# Reshaping an antibody Fv against a Paenibacillus DUF4258 protein

The antibody covered a surface of the Paenibacillus DUF4258 domain-containing protein formed by two helices, adjoining strands and their loops.

Target sequence: MTHEPLSTDTLLTLIPQLALQGNIILSSHAEQRLTQPDRNFTFERLQFILKHPMNITPEWDDERKVYKYKVKGFNKRHAVVSLIISNTYIKVVTVF

Starting Fv: VH: QVQLQQSGPELVRPGASVKMSCKASGYTFTESFMHWVKQRPGQALEWIGMIFPGYDKITLNQKFRGKATLNVDKSSNTAYMQLSSLTSEDSAVYYCARVALNSAYWGQGTTLTVSS VL: DIQMTQSPASLSASVGETVTITCRASENIDEYLTWYQQKQGKSPQLLVYNANNLGEGVPSRFSGSGSGTQFSLKINSLQPEDFGGYFCQHVSPRTRTFGGGTKLEVK

Backbone model:
Amino acid sequence: MTHEPLSTDTLLTLIPQLALQGNIILSSHAEQRLTQPDRNFTFERLQFILKHPMNITPEWDDERKVYKYKVKGFNKRHAVVSLIISNTYIKVVTVF
Amino acid sequence: QVQLQQSGPELVRPGASVKMSCKASGYTFTESFMHWVKQRPGQALEWIGMIFPGYDKITLNQKFRGKATLNVDKSSNTAYMQLSSLTSEDSAVYYCARVALNSAYWGQGTTLTVSS
Amino acid sequence: DIQMTQSPASLSASVGETVTITCRASENIDEYLTWYQQKQGKSPQLLVYNANNLGEGVPSRFSGSGSGTQFSLKINSLQPEDFGGYFCQHVSPRTRTFGGGTKLEVK
């Protein structure tokens, strides 16, 4: 199969729908970032970004041989997440 | 085609434990959540929890903490739920379900009867 | 805890009629609502996800609407196979809450 990035139109539909259904997996790194007391970035804030993606930039991950997607939320610097996405779940790789 | 085959009906005594199974086929077992749902006769559905087999991530309804334990066997594509300290309130049909974005695939249900 | 109140609890209608079932949330849940059909003795079937999107293979006579706290499932031109139970469900990453259900019976 060819590894083409998902289109922006597909991602704008897919991301909020998977997130609304709770089909989200957090990496250990993302979990640590969401629980750090000196960061103002909560799970609720993560869900808001995924419900309202404003900007989506594909990035090829050569190590994993998949595309990741940087998603910006409506309101913020440091409200960017890097996702691996399938038709059945979202993996949050990094929270900035 | 997605199929979920659940284990057969169970008749058990109060205080015992029971373990029921849900064998999956037709999709990649490790890349989708498996849900468990309770339905008592004539009552609404009640969500027990879910497990993501690929990362062994479990989310339980707080009502079922201490009651339900979720596991998977990835080599057989089978999800398991164990219910402990059974009472008559646990008598119900229990469903496993794989929920995709625009579709849901449910097992046929396992009937549990807790009787003295 | 979010409560889902579904009405009516039962409804009688004839083939060819149009019916509406409602679901109310105790607080704002945006569009995070799913509708299921469950025929007697059977497992549930998905009808509508995210308030207004039809599930795969669901006939177009079904439609969902609403957001916030008030939601509706509409069934146009009832068919014999549409009689049975209907449940709404609030969906979130931490929990799922079902409504009490509506039994749709033939008149």

All structures and outcomes here were computed, not measured. HC and LC denote the antibody's heavy and light chains, each numbered sequentially. Every variant was compared with the parent sequence, the best design up to that point.

## 1. HC serine 32 to aspartate

HC Ser32, in CDR-H1, only grazed target Thr88. Checked in silico, the swap looked like a major binder downgrade. No reliable pose emerged, so contacts could not explain it, though the site may have been unable to accommodate a charge.

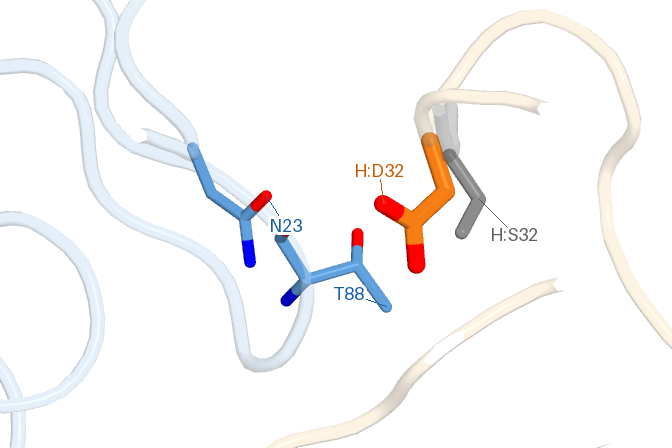
HC Ser32 (gray) to Asp (orange), laid onto the parent's pose, with target Asn23 and Thr88 (blue). The close-ups each come from a single predicted structure, whose polar contacts are dashed; a bond that most other predictions lack is treated as absent in the text.

## 2. LC asparagine 50 to histidine, proline 93 to leucine

LC Asn50, in CDR-L2, brushed target Gln17 and Leu20, while LC Pro93, in CDR-L3, rested on target Gly22, Phe43 and Gln47. With both swaps in place, predicted binding stayed level, and neither was kept. His50 packed against target Gln17, Leu20 and Gln21, and Leu93 reached target Ile24 and Leu46. Hydrogen bonds lost elsewhere may have offset that packing.

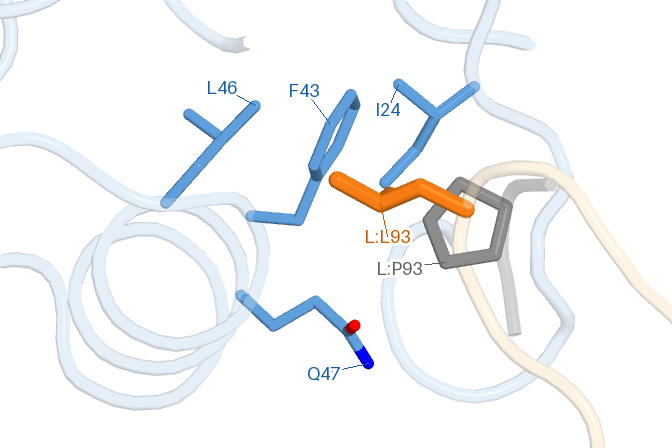
LC Pro93 to Leu, with the parent laid onto the new pose, beside target Ile24, Phe43, Leu46 and Gln47.

## 3. LC aspartate 30 to tryptophan

LC Asp30, in CDR-L1, formed a salt bridge with target Lys51. The swap was predicted to be unfavorable for binding and was dropped. The pose was uncertain, but a bulky, neutral ring plausibly suited this charged spot poorly.

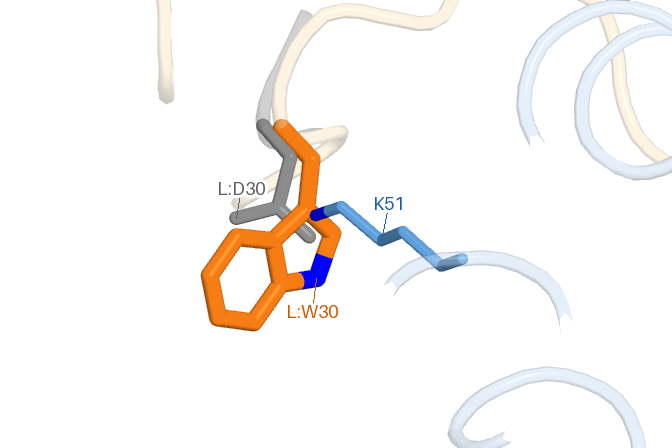
LC Asp30 to Trp, laid onto the parent's pose, with target Lys51.

## 4. HC tyrosine 55 to glutamate, LC proline 93 to leucine

HC Tyr55, in CDR-H2, lay against target Ile25 and Lys91, hydrogen-bonding to the lysine. LC Pro93 still met target Gly22, Phe43 and Gln47. Binding-wise, the variant was predicted to be improved, and it became the parent sequence.

Glu55 formed a salt bridge with target Lys91, while Leu93 nestled against target Ile24, Phe43, Leu46 and Gln47. Both charge pairing and hydrophobic packing could have helped, as neither swap was tested alone.

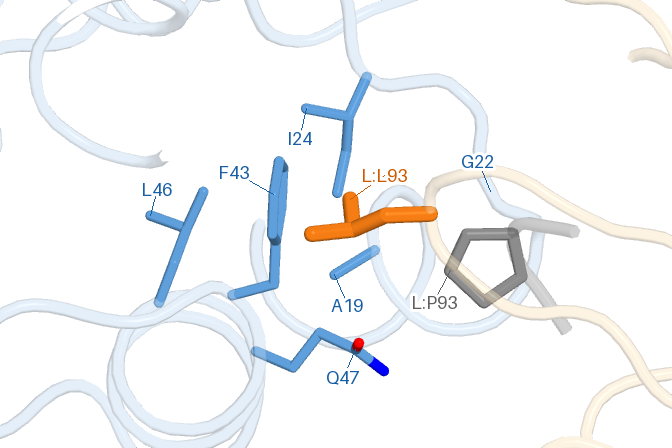
LC Pro93 to Leu, with target Ile24, Phe43, Leu46 and Gln47.

## 5. HC phenylalanine 33 to isoleucine

HC Phe33, in CDR-H1, covered target Asn23, Ile24 and Ile25. Per the model, the swap probably left recognition of the target intact, and the parent stood. Ile33 lost target Ile24 but retained the others, suggesting that an aromatic ring was dispensable.

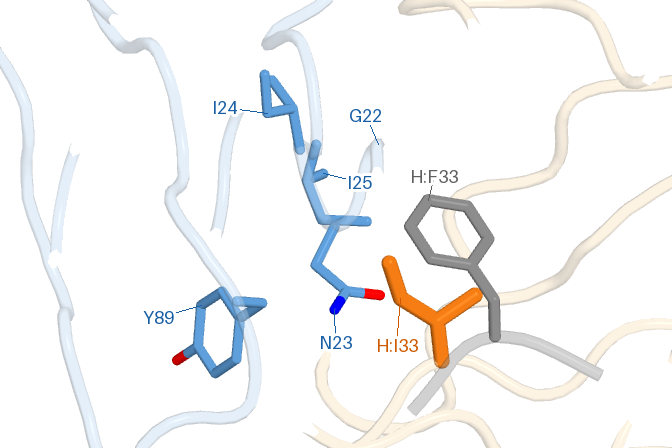
HC Phe33 to Ile, with target Asn23, Ile24 and Ile25.

## 6. HC phenylalanine 33 to tryptophan, LC asparagine 50 to aspartate

HC Phe33 spanned target Asn23 through Ile25, and LC Asn50 now leaned on target Leu20. Checked in silico, the pair looked like a wash and was set aside. Trp33 stayed on target Ile25 and hydrogen-bonded to the Ile24 backbone. Asp50 remained against target Leu20, which offered no complementary charge.

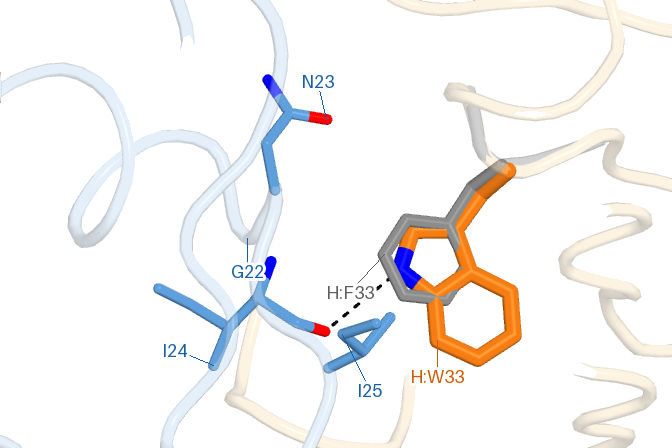
HC Phe33 to Trp, with target Asn23, Ile24 and Ile25.

## 7. HC glutamate 31 to lysine, LC serine 92 to arginine

HC Glu31, in CDR-H1, touched target Tyr89 and made a backbone hydrogen bond to target Thr88. LC Ser92, in CDR-L3, skimmed target Gly22 and Gln47. With these swaps, modelled binding held steady, and the parent remained.

Lys31 preserved the old contacts, which apparently did not depend on charge. Arg92 gained a salt bridge with target Glu44, perhaps balanced by losses at target Ile24, Ile25 and Ser28.

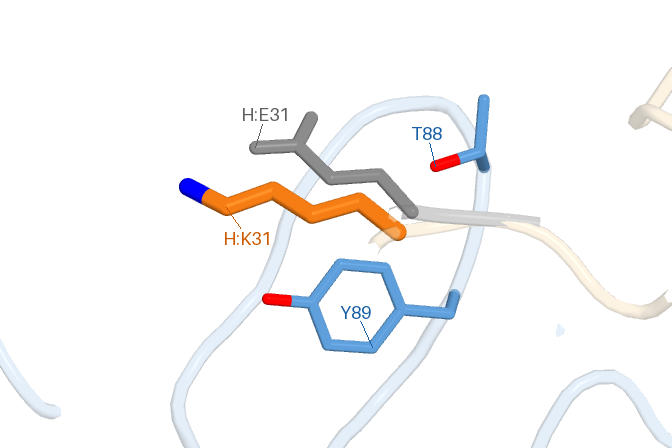
HC Glu31 to Lys, with target Thr88 and Tyr89.

## 8. LC tyrosine 32 to phenylalanine

LC Tyr32, in CDR-L1, packed against target Leu20. Removing its hydroxyl was predicted to be neutral for binding, and the swap was not adopted. Phe32 touched target Leu20 and Gln47, while LC Asp30 lost its salt bridge to target Lys51. Losing that bridge alone therefore seemed unlikely to explain variant 3.

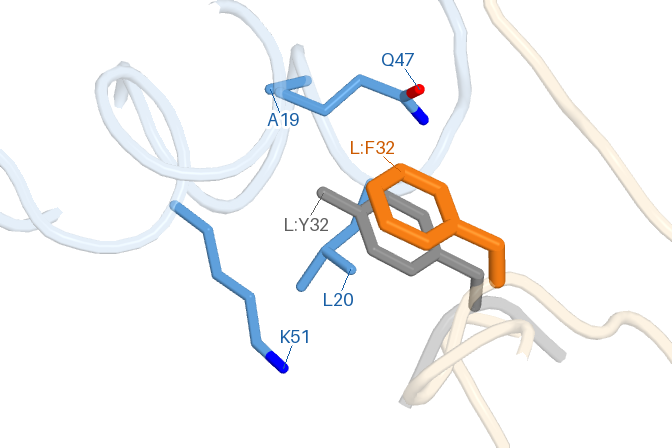
LC Tyr32 to Phe, with target Leu20, Gln47 and Lys51.

## 9. LC tyrosine 32 to serine

This swap removed the ring that LC Tyr32 laid against target Leu20. Binding-wise, the variant came out improved in the prediction and became the parent sequence.

Ser32 still touched target Leu20 and hydrogen-bonded to its backbone. LC Glu31 gave up a salt bridge with target Lys51 and settled on Leu20, while LC Asn50 bonded to the backbone of target Gln17. A small polar side chain probably allowed a closer approach to this helix than either ring did.

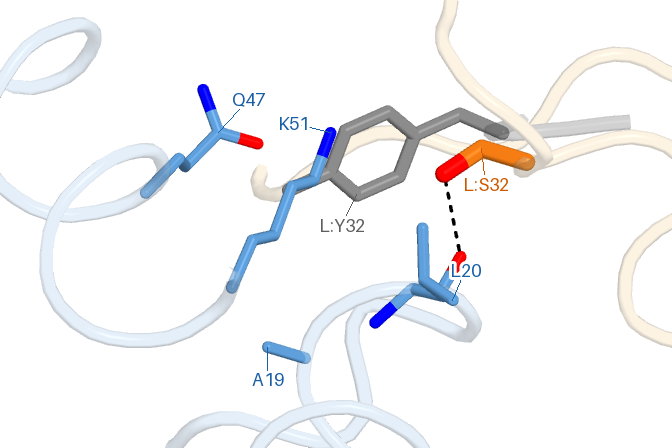
LC Tyr32 to Ser, with target Ala19, Leu20, Gln47 and Lys51.

## 10. HC glutamate 31 to tyrosine, LC arginine 94 to glutamate

HC Glu31 contacted target Thr88 and Tyr89, and LC Arg94, in CDR-L3, lay on target Phe43. Per the model, these swaps probably left recognition much as it was, and neither was retained. Tyr31 kept the backbone bond and the packing, again suggesting that side-chain identity mattered little there. Glu94 only grazed target Phe43.

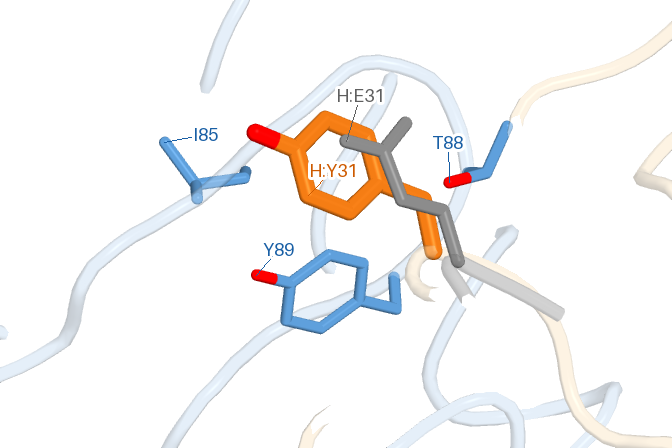
HC Glu31 to Tyr, with target Thr88 and Tyr89.

## 11. HC phenylalanine 33 to isoleucine

This swap returned in the newer parent, where HC Phe33 still covered target Asn23 through Ile25. Checked in silico, it looked like a wash and was left behind. Ile33 again held target Asn23 and Ile25, which apparently sufficed.

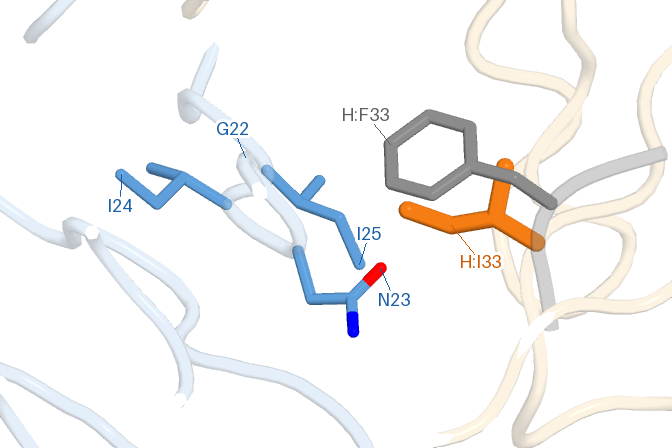
HC Phe33 to Ile, with target Gly22, Asn23, Ile24 and Ile25.

## 12. LC serine 92 to leucine

LC Ser92 made only glancing contact with target Gly22 and Gln47. With leucine in place, predicted binding stayed level, so serine remained. Leu92 merely brushed target Gln47 and Lys51, polar neighbors that probably offered little hydrophobic reward.

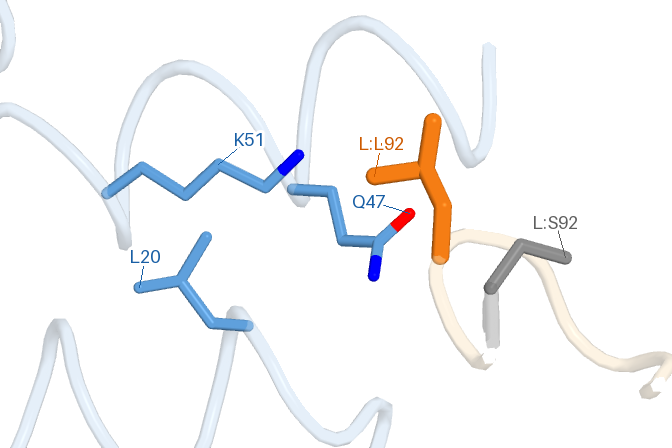
LC Ser92 to Leu, with target Leu20, Gln47 and Lys51.

## 13. HC phenylalanine 33 to glutamine, phenylalanine 52 to glutamate

HC Phe33 sat over target Asn23 through Ile25, and HC Phe52, in CDR-H2, over target Ile25 and Tyr89. The pair was computed to be neutral for binding and was not carried forward.

Both new residues touched target Ile25, and Gln33 hydrogen-bonded to the backbone of target Ile24. New hydrogen bonds from HC Ser32, Gln33 and Val99 to target Tyr89 may have compensated for the missing rings.

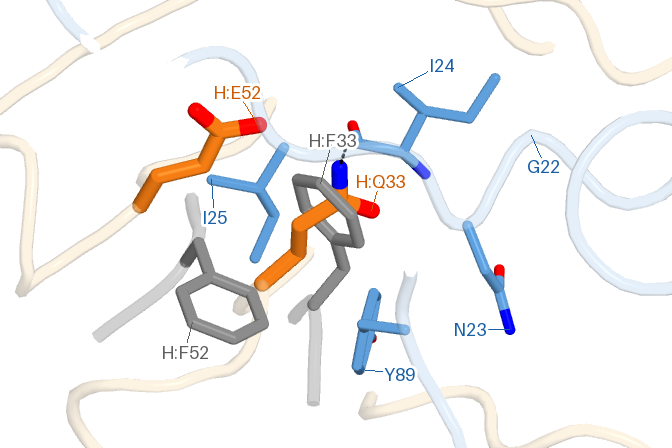
HC Phe33 to Gln and Phe52 to Glu, with target Asn23, Ile24, Ile25 and Tyr89.

## 14. HC phenylalanine 33 to valine, phenylalanine 52 to lysine

The same HC rings, which shared target Ile25, were replaced differently. Binding-wise, this variant was predicted to be impaired and was discarded.

Val33 and Lys52 both packed against target Ile25 and Tyr89, so contacts did not readily explain the decline. Valine may have been too small, or lysine ill-suited to a region near target Lys91, but the two effects were not separated.

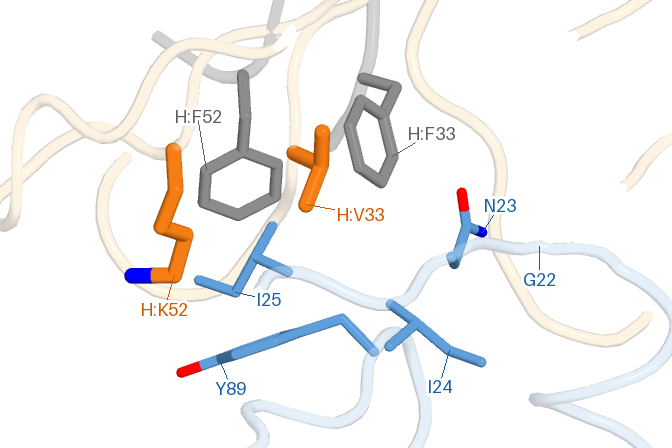
HC Phe33 to Val and Phe52 to Lys, with target Asn23, Ile24, Ile25 and Tyr89.

## 15. HC lysine 57 to tyrosine, asparagine 102 to glycine

HC Lys57, in CDR-H2, touched target Ile25, hydrogen-bonded to target Ser28 and the Leu26 backbone, and formed a salt bridge with target Glu31. HC Asn102, in CDR-H3, had no stable contact. Per the model, the swaps probably enhanced recognition, and this variant became the parent sequence.

Tyr57 traded the polar links for packing against target Ile25 and Leu26, while Gly102 grazed target Gln21. The ring may have suited the hydrophobic strand, or glycine may have relaxed its loop; neither was tested alone.

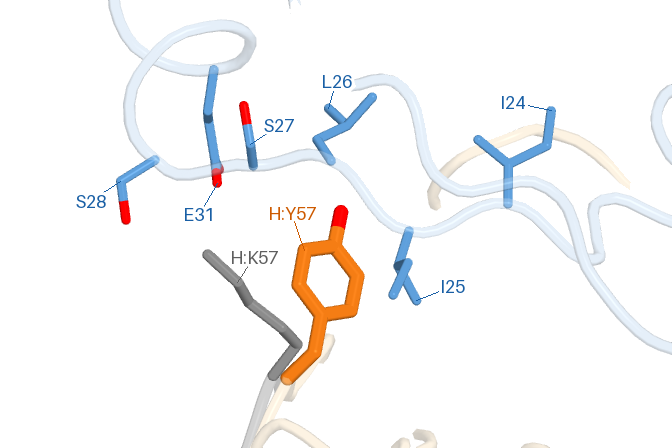
HC Lys57 to Tyr, with target Ile25, Leu26, Ser28 and Glu31.

## 16. LC glutamate 31 to glycine, arginine 94 to tyrosine

LC Glu31, in CDR-L1, rested on target Leu20, and LC Arg94 on target Phe43. Checked in silico, the pair looked like a wash and was not kept. Gly31 nearly lost target Leu20, Tyr94 stayed on target Phe43, and LC Leu93 let go of target Gln47. The surrendered contacts were apparently not decisive.

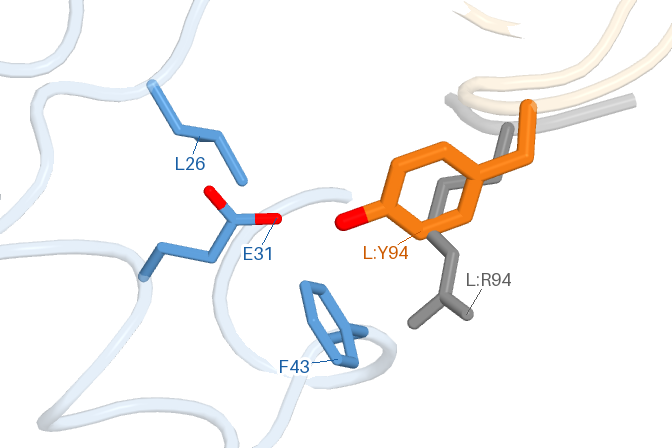
LC Arg94 to Tyr, with target Leu26, Glu31 and Phe43.

## What this target wanted from a binder

Variant 15 was the best design, with a confidently modelled interface and predicted binding far better than the start. It carried HC Glu55, Tyr57 and Gly102, plus LC Ser32 and Leu93.

Final Fv: VH: QVQLQQSGPELVRPGASVKMSCKASGYTFTESFMHWVKQRPGQALEWIGMIFPGEDYITLNQKFRGKATLNVDKSSNTAYMQLSSLTSEDSAVYYCARVALGSAYWGQGTTLTVSS VL: DIQMTQSPASLSASVGETVTITCRASENIDESLTWYQQKQGKSPQLLVYNANNLGEGVPSRFSGSGSGTQFSLKINSLQPEDFGGYFCQHVSLRTRTFGGGTKLEVK

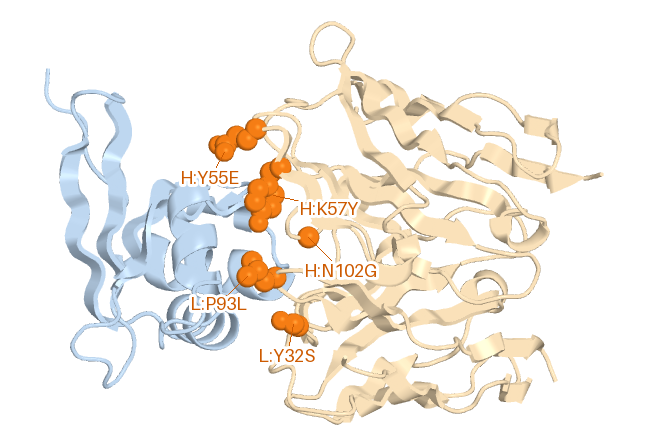
The final complex, with the target pale blue, the binder pale orange and the changed side chains as orange spheres.

On the target's strands, the predictions favored packing against Ile25, Leu26 and Tyr89 from HC positions 33, 52 and 57, and an acid at HC 55 facing Lys91. On its helices, they favored small, polar LC Ser32 against Leu20 and hydrophobic LC Leu93 beside Phe43. Of the retained swaps, only Ser32 was tested alone. HC Ala100 and Leu101 and LC Arg96 held target Gln21 through hydrogen bonds involving backbone atoms.

HC positions 31 and 33 and LC positions 92 and 94 accepted varied side chains without predicted gain. The predictions argued against tryptophan replacing LC Asp30 opposite target Lys51, against HC Val33 combined with Lys52, and most strongly against aspartate at HC 32.